# Fitting an antibody to a DUF3343 protein

A lysine projects from a strand of the target, a DUF3343 domain-containing protein from a Clostridiaceae bacterium, with an arginine nearby and a hydrophobic patch alongside. The binder is an antibody Fv, with its heavy chain (HC) and light chain (LC) each numbered sequentially. Residues without a chain label belong to the target. Every structure and binding outcome here is computed, not measured.

Target: MKTYLITFSQTSQAIRGEGLLLDRGLSVKVIPLPSQIGAGCGICFRIQASELEEAGHCLREAGIEDIGIYEKTPKGYKEIER

Starting binder: VH: QVQLQESGPGLVKPSETLSLTCTVSGGSISISGYEWGWIRQPPGKGLEWIGSILGKTQTDYNPSLKSRVTISVDTSKNQFSLKMNSMTAADTAVYYCARLLRATVRLVILGEGDPFEYWGQGTLVTVSS VL: QSALTQPPSVSGAPGQRVAISCTGSSAYFSSGFIVHWYQQLPRTAPKLLIYGNNKRPSGVPDRFSGSQSGTSASLVITGLQPEDEADYFCQSYDDDIEYIVFGTGTKVTVL

Structure prediction before any mutation:
Amino acid sequence: MKTYLITFSQTSQAIRGEGLLLDRGLSVKVIPLPSQIGAGCGICFRIQASELEEAGHCLREAGIEDIGIYEKTPKGYKEIER
Amino acid sequence: QVQLQESGPGLVKPSETLSLTCTVSGGSISISGYEWGWIRQPPGKGLEWIGSILGKTQTDYNPSLKSRVTISVDTSKNQFSLKMNSMTAADTAVYYCARLLRATVRLVILGEGDPFEYWGQGTLVTVSS
Amino acid sequence: QSALTQPPSVSGAPGQRVAISCTGSSAYFSSGFIVHWYQQLPRTAPKLLIYGNNKRPSGVPDRFSGSQSGTSASLVITGLQPEDEADYFCQSYDDDIEYIVFGTGTKVTVL
């Protein structure tokens, strides 16, 4: 039910992350970074709560560790502890 | 090439629930990264996005319709469906199913986003006593 | 009150140039404005005509072109032909509110 965003510091990490997560069969939607989020490259992944832990683990194992994770809230976005 | 075909009733009584199904052929609905949508067009009027689904669980709905719309996928039948509750005369329209162009990181950077690439032929749904 | 406004109609003689505007409300598109265009021939489903502001899918003639600046976009048809008589819709997406919106539509009449 809850929706999260995974953000990247560089576009090359997003391109690499996309391939890794799709290879795992994870359902990620690639979207432009919302204007409310002031840091990161202009791309993020939208993902459901049930897949977030596996996605985060997959990215970190591949050495993509400089990521942000945001929860969508009624008032915008809240960065959460990784 | 992917082809989409809507099916369902052409006539719905006021207050009842519309159920439409889109059958996908020439490709698999299970291919990850593709999004599947429903759009409607009242006779003689413009297009209105109803909602979309990516995978089985990532749904987006038009805020004005969200309280009465459900979109779902049946991978075993290669179909996705629209359920819309509490139909009124204002809901009379041609209903289209469509597939959105797969949005990769590279495509989103280039501003090529998720247009509606393939459309079904459409099916008229009339809401009348 | 539509987020994307188009003129209701435009017309031109065969061989002429017509342009269709698509204007977004700044309230809806503050983080960017990317437009797709659809052609709907009479009694048919819409067909993707232009995507990503100015890209043509395979099979779309080069007499169709698109451009964008600020919160405004334009579809241009050069060498207007009788088969171009159709309705044309722009479409955009706002990732902040996750809303897909179509423009109000423009009827092109070939005189």

## Design 1

HC E35N replaces a salt-bridge partner of Lys29. HC V105I enlarges a CDR-H3 valine nestled among Ala14, Ile15, Glu18, Val30, Ile43 and Phe45. The pair makes predicted binding much weaker.

No reliable pose emerges. Lost charge pairing or a crowded pocket could be responsible.

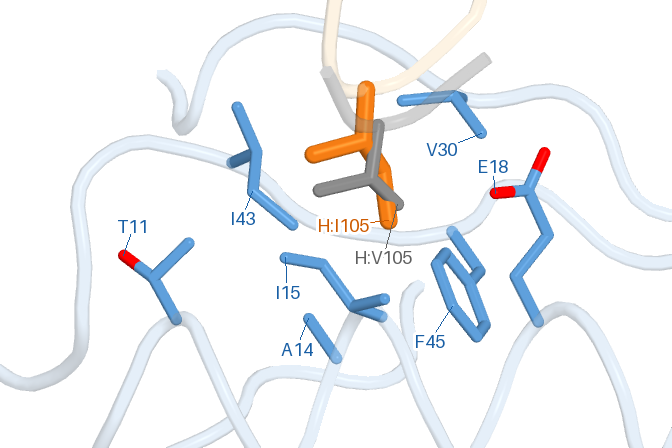
HC V105I beside Ile15, Val30 and Phe45, with the old side chain gray, the new one orange and target residues blue. Only one of the repeated predictions is pictured each time, with dashes for its possible hydrogen bonds; the description keeps to bonds found in a majority of the models.

## Design 2

HC S32L alters a CDR-H1 serine grazing Leu22, and HC E35W replaces the same partner of Lys29. The result is a looser predicted binder than the running best.

The pose is again uncertain. Both designs so far remove HC Glu35, suggesting that its charge matters, although neither isolates it.

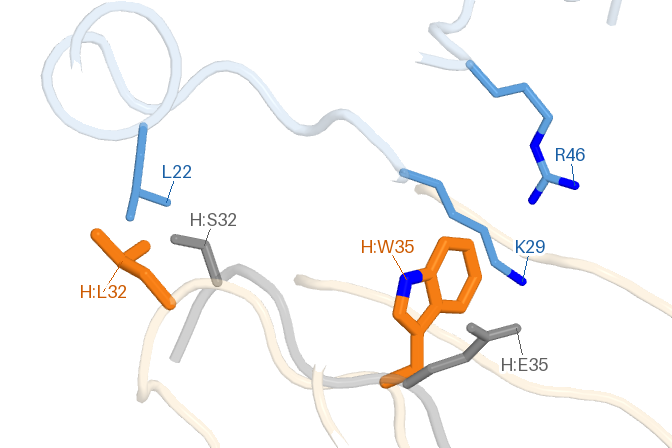
HC E35W and HC S32L with Leu22, Lys29 and Arg46.

## Design 3

HC T57S trims a CDR-H2 threonine that brushes Gln48. The edit probably leaves the binder holding about as tightly in the model.

The serine's backbone hydrogen-bonds to Gln48, while LC Glu98 loses its salt bridge to Lys72. The starting binder remains the running best.

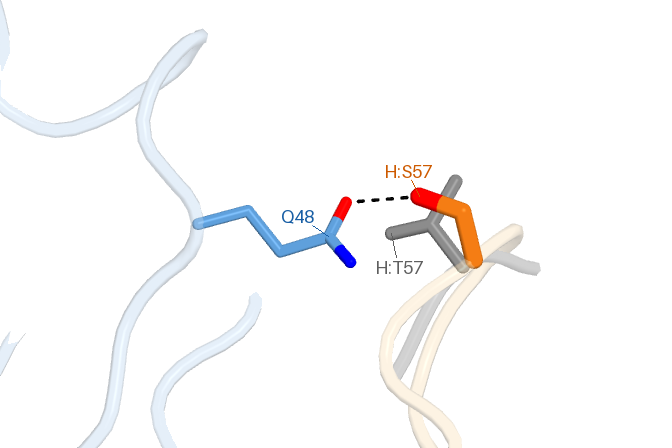
HC T57S beside Gln48.

## Design 4

HC S32G removes the side chain near Leu22, and LC D96N neutralizes a CDR-L3 aspartate hydrogen-bonded to Ser35. Consider this pair, which improves predicted binding and becomes the running best.

HC Gly32 still skims Leu22, and LC Asn96 finds no stable partner. HC Arg102 gains a salt bridge to Glu18, so the benefit may be indirect.

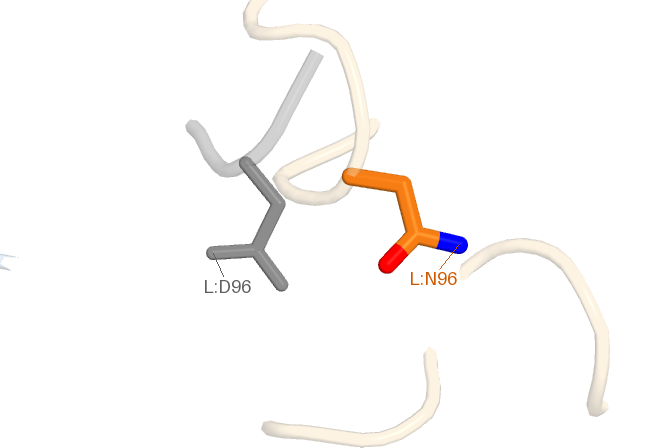
LC D96N, with the old binder laid onto the new pose and no target residue close enough to draw.

## Design 5

HC Val108, in CDR-H3, rests against Val30, Ile31, Pro32 and Ile43. If we introduce HC V108I, we see looser predicted binding.

Isoleucine keeps Pro32 and Ile43 but loses Val30 and Ile31. Its extra carbon may keep it from settling against the strand.

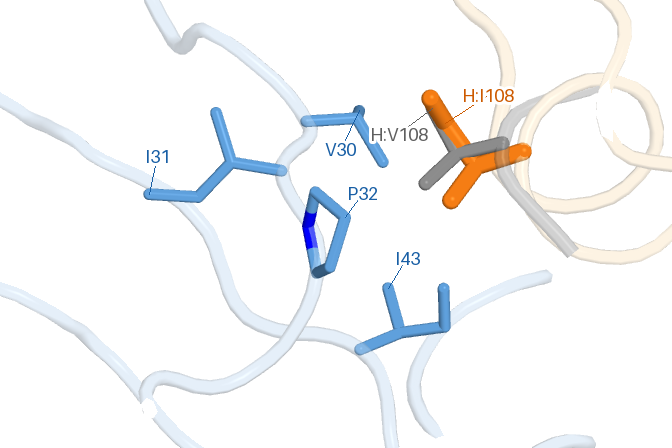
HC V108I with Val30, Ile31, Pro32 and Ile43.

## Design 6

HC G32A and HC G33D add side chains to glycines lying lightly against Leu22. With both, the binder likely ranks below the running best in predicted affinity.

The alanine stays marginal and the aspartate has no lasting contact. HC Leu54 loses Ser27 and Val28, and HC Val108 loses Val30. The loop may need glycine's flexibility, or the charge may suit a leucine neighbor poorly.

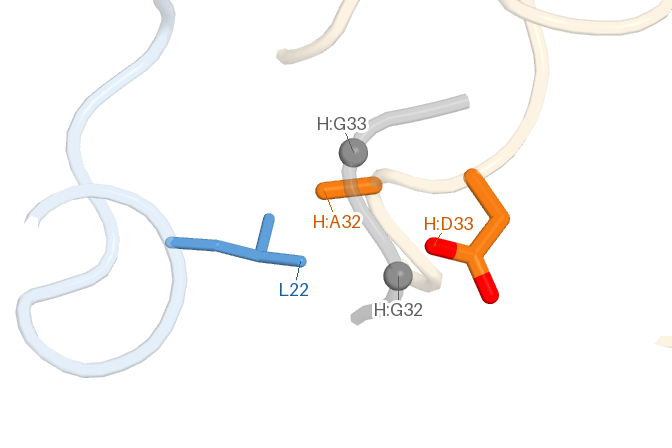
HC G32A and HC G33D near Leu22.

## Design 7

HC Gln58, in CDR-H2, hydrogen-bonds to the backbone of Ser27 and to Arg46, and leans on Gln48. HC Q58F makes predicted binding stronger and is carried forward.

The ring spreads across Thr3, Ser27, Val28, Lys29, Arg46, Ile47 and Gln48, and HC Thr57 now hydrogen-bonds to Gln48. HC Arg102 trades Glu18 for the Val28 backbone. Lysine and arginine have long hydrocarbon stems, so covering this seemingly polar surface plausibly outweighs the lost hydrogen bonds.

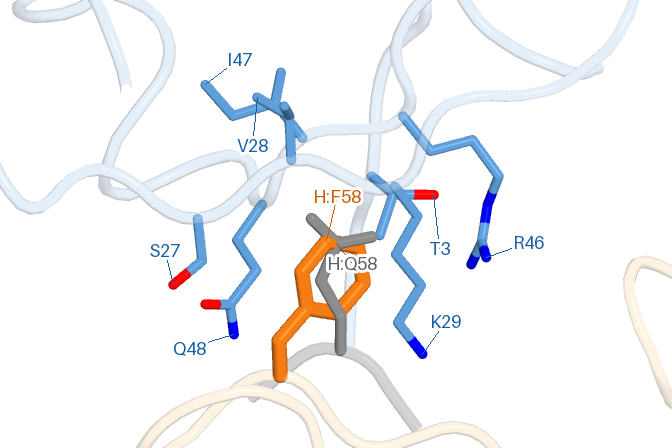
HC Q58F among Thr3, Lys29, Arg46 and Gln48.

## Design 8

HC V108I returns, replacing a valine that now touches Val30, Pro32 and Ile43. The result is predicted to be about as tight a binder as the running best.

Isoleucine again loses Val30, but HC Arg102 shifts its hydrogen bond to that residue's backbone, perhaps compensating. Valine stays, since extra bulk helps in neither setting.

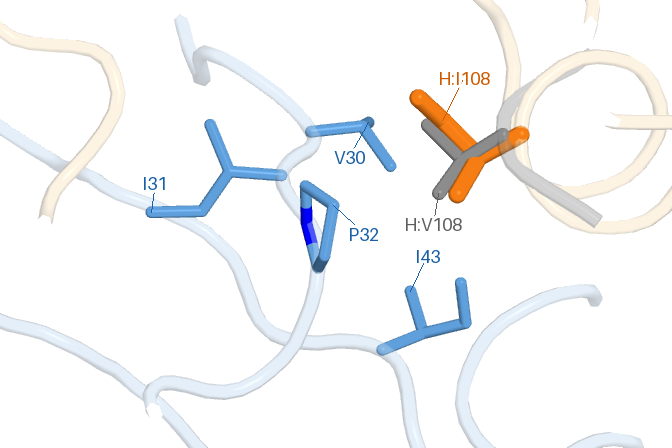
HC V108I beside Val30, Pro32 and Ile43.

## Design 9

HC D60E lengthens a CDR-H2 aspartate that bridges Lys29 and Arg46. LC S31G strips a CDR-L1 serine skirting the stretch from Pro32 to Ser35. Together they probably leave the modelled binder holding less tightly.

Glutamate keeps both salt bridges, but HC Phe58 loses Val28 and Lys29, and LC Gly31 has no stable contact. The longer acid may nudge the ring, though either edit could be the cause.

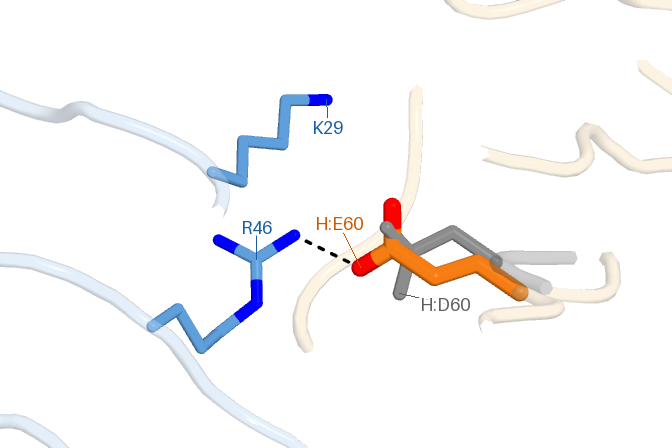
HC D60E with Lys29 and Arg46.

## Design 10

HC T57Y replaces the hydrogen-bond partner of Gln48, and HC F58Y adds a hydroxyl to the ring covering Lys29 and Arg46. Consider these edits, which greatly worsen predicted binding.

The pose shifts. HC Tyr57 merely leans on Gln48, while HC Tyr58 hydrogen-bonds to Arg46 but covers only that residue and Thr3. HC Asp60 loses Lys29, and HC Ile109 loses Ile43. Adjacent tyrosines may be too bulky here.

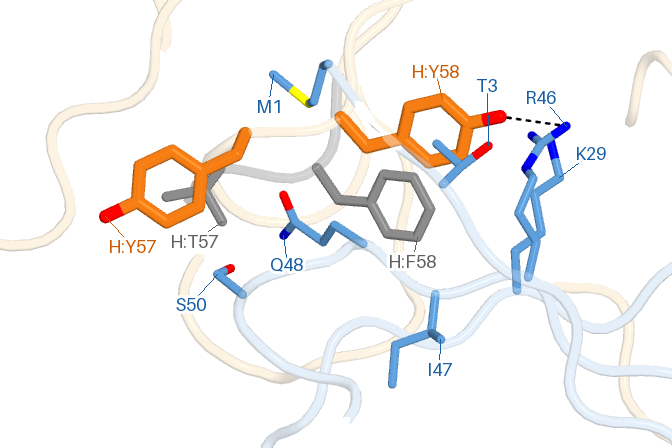
HC T57Y and HC F58Y with Thr3, Lys29, Arg46 and Gln48.

## Design 11

HC S52T adds a methyl to a CDR-H2 serine just reaching Lys29, and LC S31F enlarges the serine near Pro32. If we introduce both, we see tighter predicted binding and a new running best.

HC Thr52 remains peripheral, whereas LC Phe31 lies against Pro32. Aromatic rings pair well with proline, making this a plausible but unisolated source of the gain.

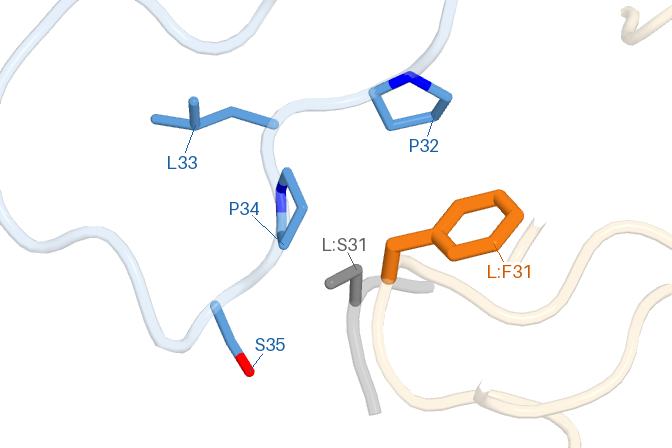
LC S31F beside Pro32, Leu33, Pro34 and Ser35.

## Design 12

HC G32S restores the original serine in place of the glycine grazing Leu22. With it, the binder likely ranks alongside the running best in predicted affinity.

The contact stays faint, and glycine is retained. This indifference hints that LC D96N matters more in design 4, though the background has changed.

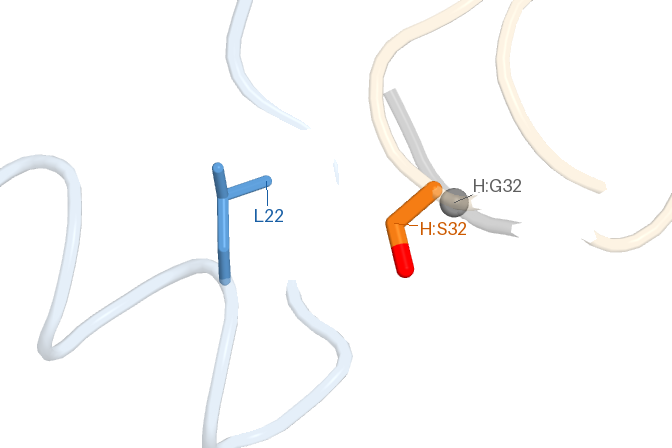
HC G32S near Leu22.

## Design 13

HC T52Y puts a large ring where threonine brushes Lys29, and HC T57S trims the partner of Gln48. The pair makes predicted binding far weaker.

HC Ser57 keeps its hydrogen bonds. HC Tyr52 hydrogen-bonds to Lys29 and Arg46, but HC Phe58 and HC Asp60 both lose Lys29. The tyrosine seems to displace better partners.

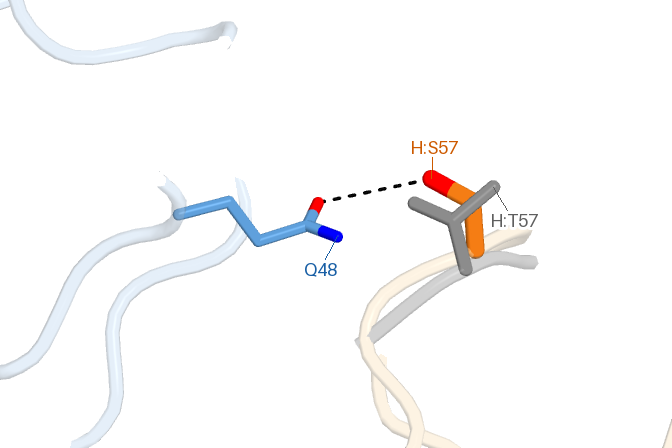
HC T57S with Gln48.

## Design 14

HC T52Y, again beside Lys29, is paired with HC A103I, at an alanine just touching Glu18 and Val30. The result is a far looser predicted binder than the running best.

HC Ile103 gains nothing. The tyrosine again engages Lys29 and Arg46, and the lysine swaps HC Asp60 for HC Asp114, apparently a poor exchange.

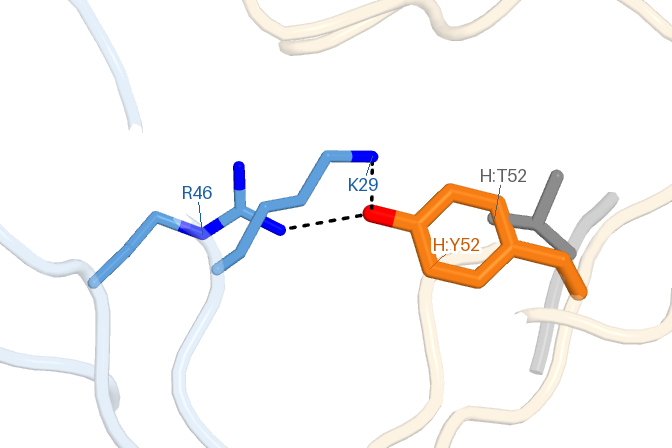
HC T52Y with Lys29 and Arg46.

## Design 15

HC T57S now comes alone, at the threonine hydrogen-bonded to Gln48. It probably leaves predicted binding about as tight, and threonine stays.

Serine preserves those bonds, so the methyl seems dispensable. This points to HC T52Y as the cause of the drop in design 13.

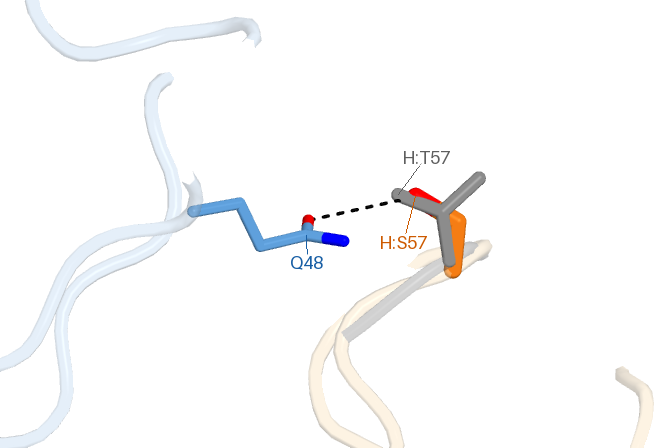
HC T57S next to Gln48.

## Design 16

HC T52Y, at the threonine near Lys29, accompanies LC F31A, which removes the ring from Pro32. Consider this combination, which sharply worsens predicted binding.

LC Ala31 hardly reaches Pro32. HC Tyr52 presses on Lys29, while HC Glu35 no longer lies against it and HC Leu54 loses Ser27 and Val28. Every design with this tyrosine fares badly, so the cost of the alanine is unclear.

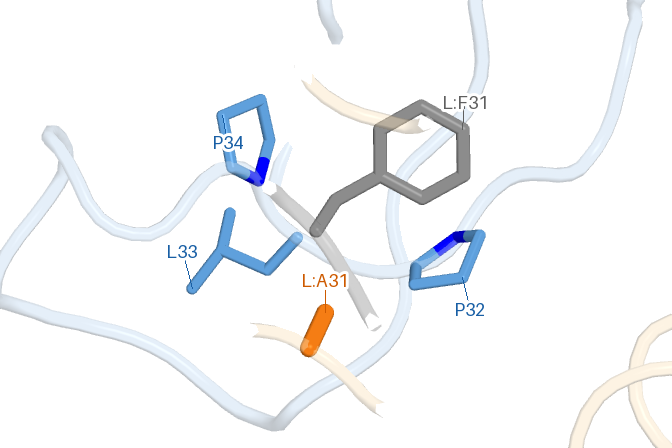
LC F31A with Pro32, Leu33 and Pro34.

## What the target wants

The best is design 11, predicted to bind far better than the start, with a confidently modelled interface. It carries HC S32G, S52T and Q58F, and LC S31F and D96N.

Final binder: VH: QVQLQESGPGLVKPSETLSLTCTVSGGSISIGGYEWGWIRQPPGKGLEWIGTILGKTFTDYNPSLKSRVTISVDTSKNQFSLKMNSMTAADTAVYYCARLLRATVRLVILGEGDPFEYWGQGTLVTVSS VL: QSALTQPPSVSGAPGQRVAISCTGSSAYFSFGFIVHWYQQLPRTAPKLLIYGNNKRPSGVPDRFSGSQSGTSASLVITGLQPEDEADYFCQSYDDNIEYIVFGTGTKVTVL

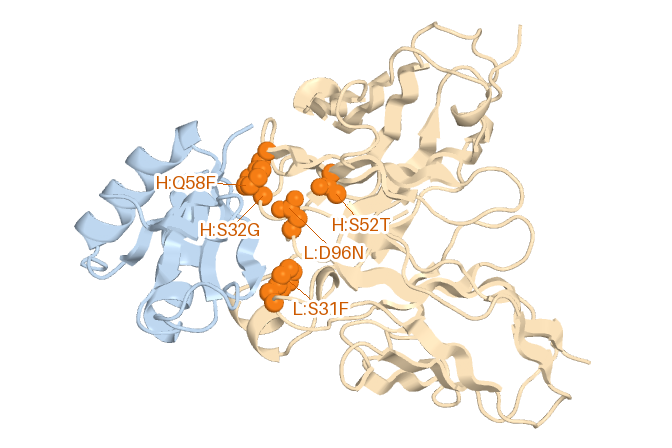
The final complex, with the target pale blue, the binder pale orange and changed side chains as orange spheres.

The predictions favor acids around the target's basic pair: HC Glu35 at Lys29, LC Glu98 at Arg46, and HC Asp60 between them. They favor phenylalanine at HC 58 to cover that surface, and threonine or serine at HC 57 for Gln48.

On the hydrophobic patch around Val30 and Ile43, they favor keeping HC Val105, Val108 and Ile109. The best design also has a ring at LC 31 against Pro32 and a neutral LC Asn96, which there hydrogen-bonds to Lys72, though neither edit is tested alone.

Above all, the predictions favor keeping HC 52 small, since tyrosine there makes new hydrogen bonds yet disturbs the arrangement around Lys29. They also discourage paired tyrosines at HC 57 and 58, extra bulk at HC 108 and, less certainly, removing HC Glu35 or placing an acid at HC 33.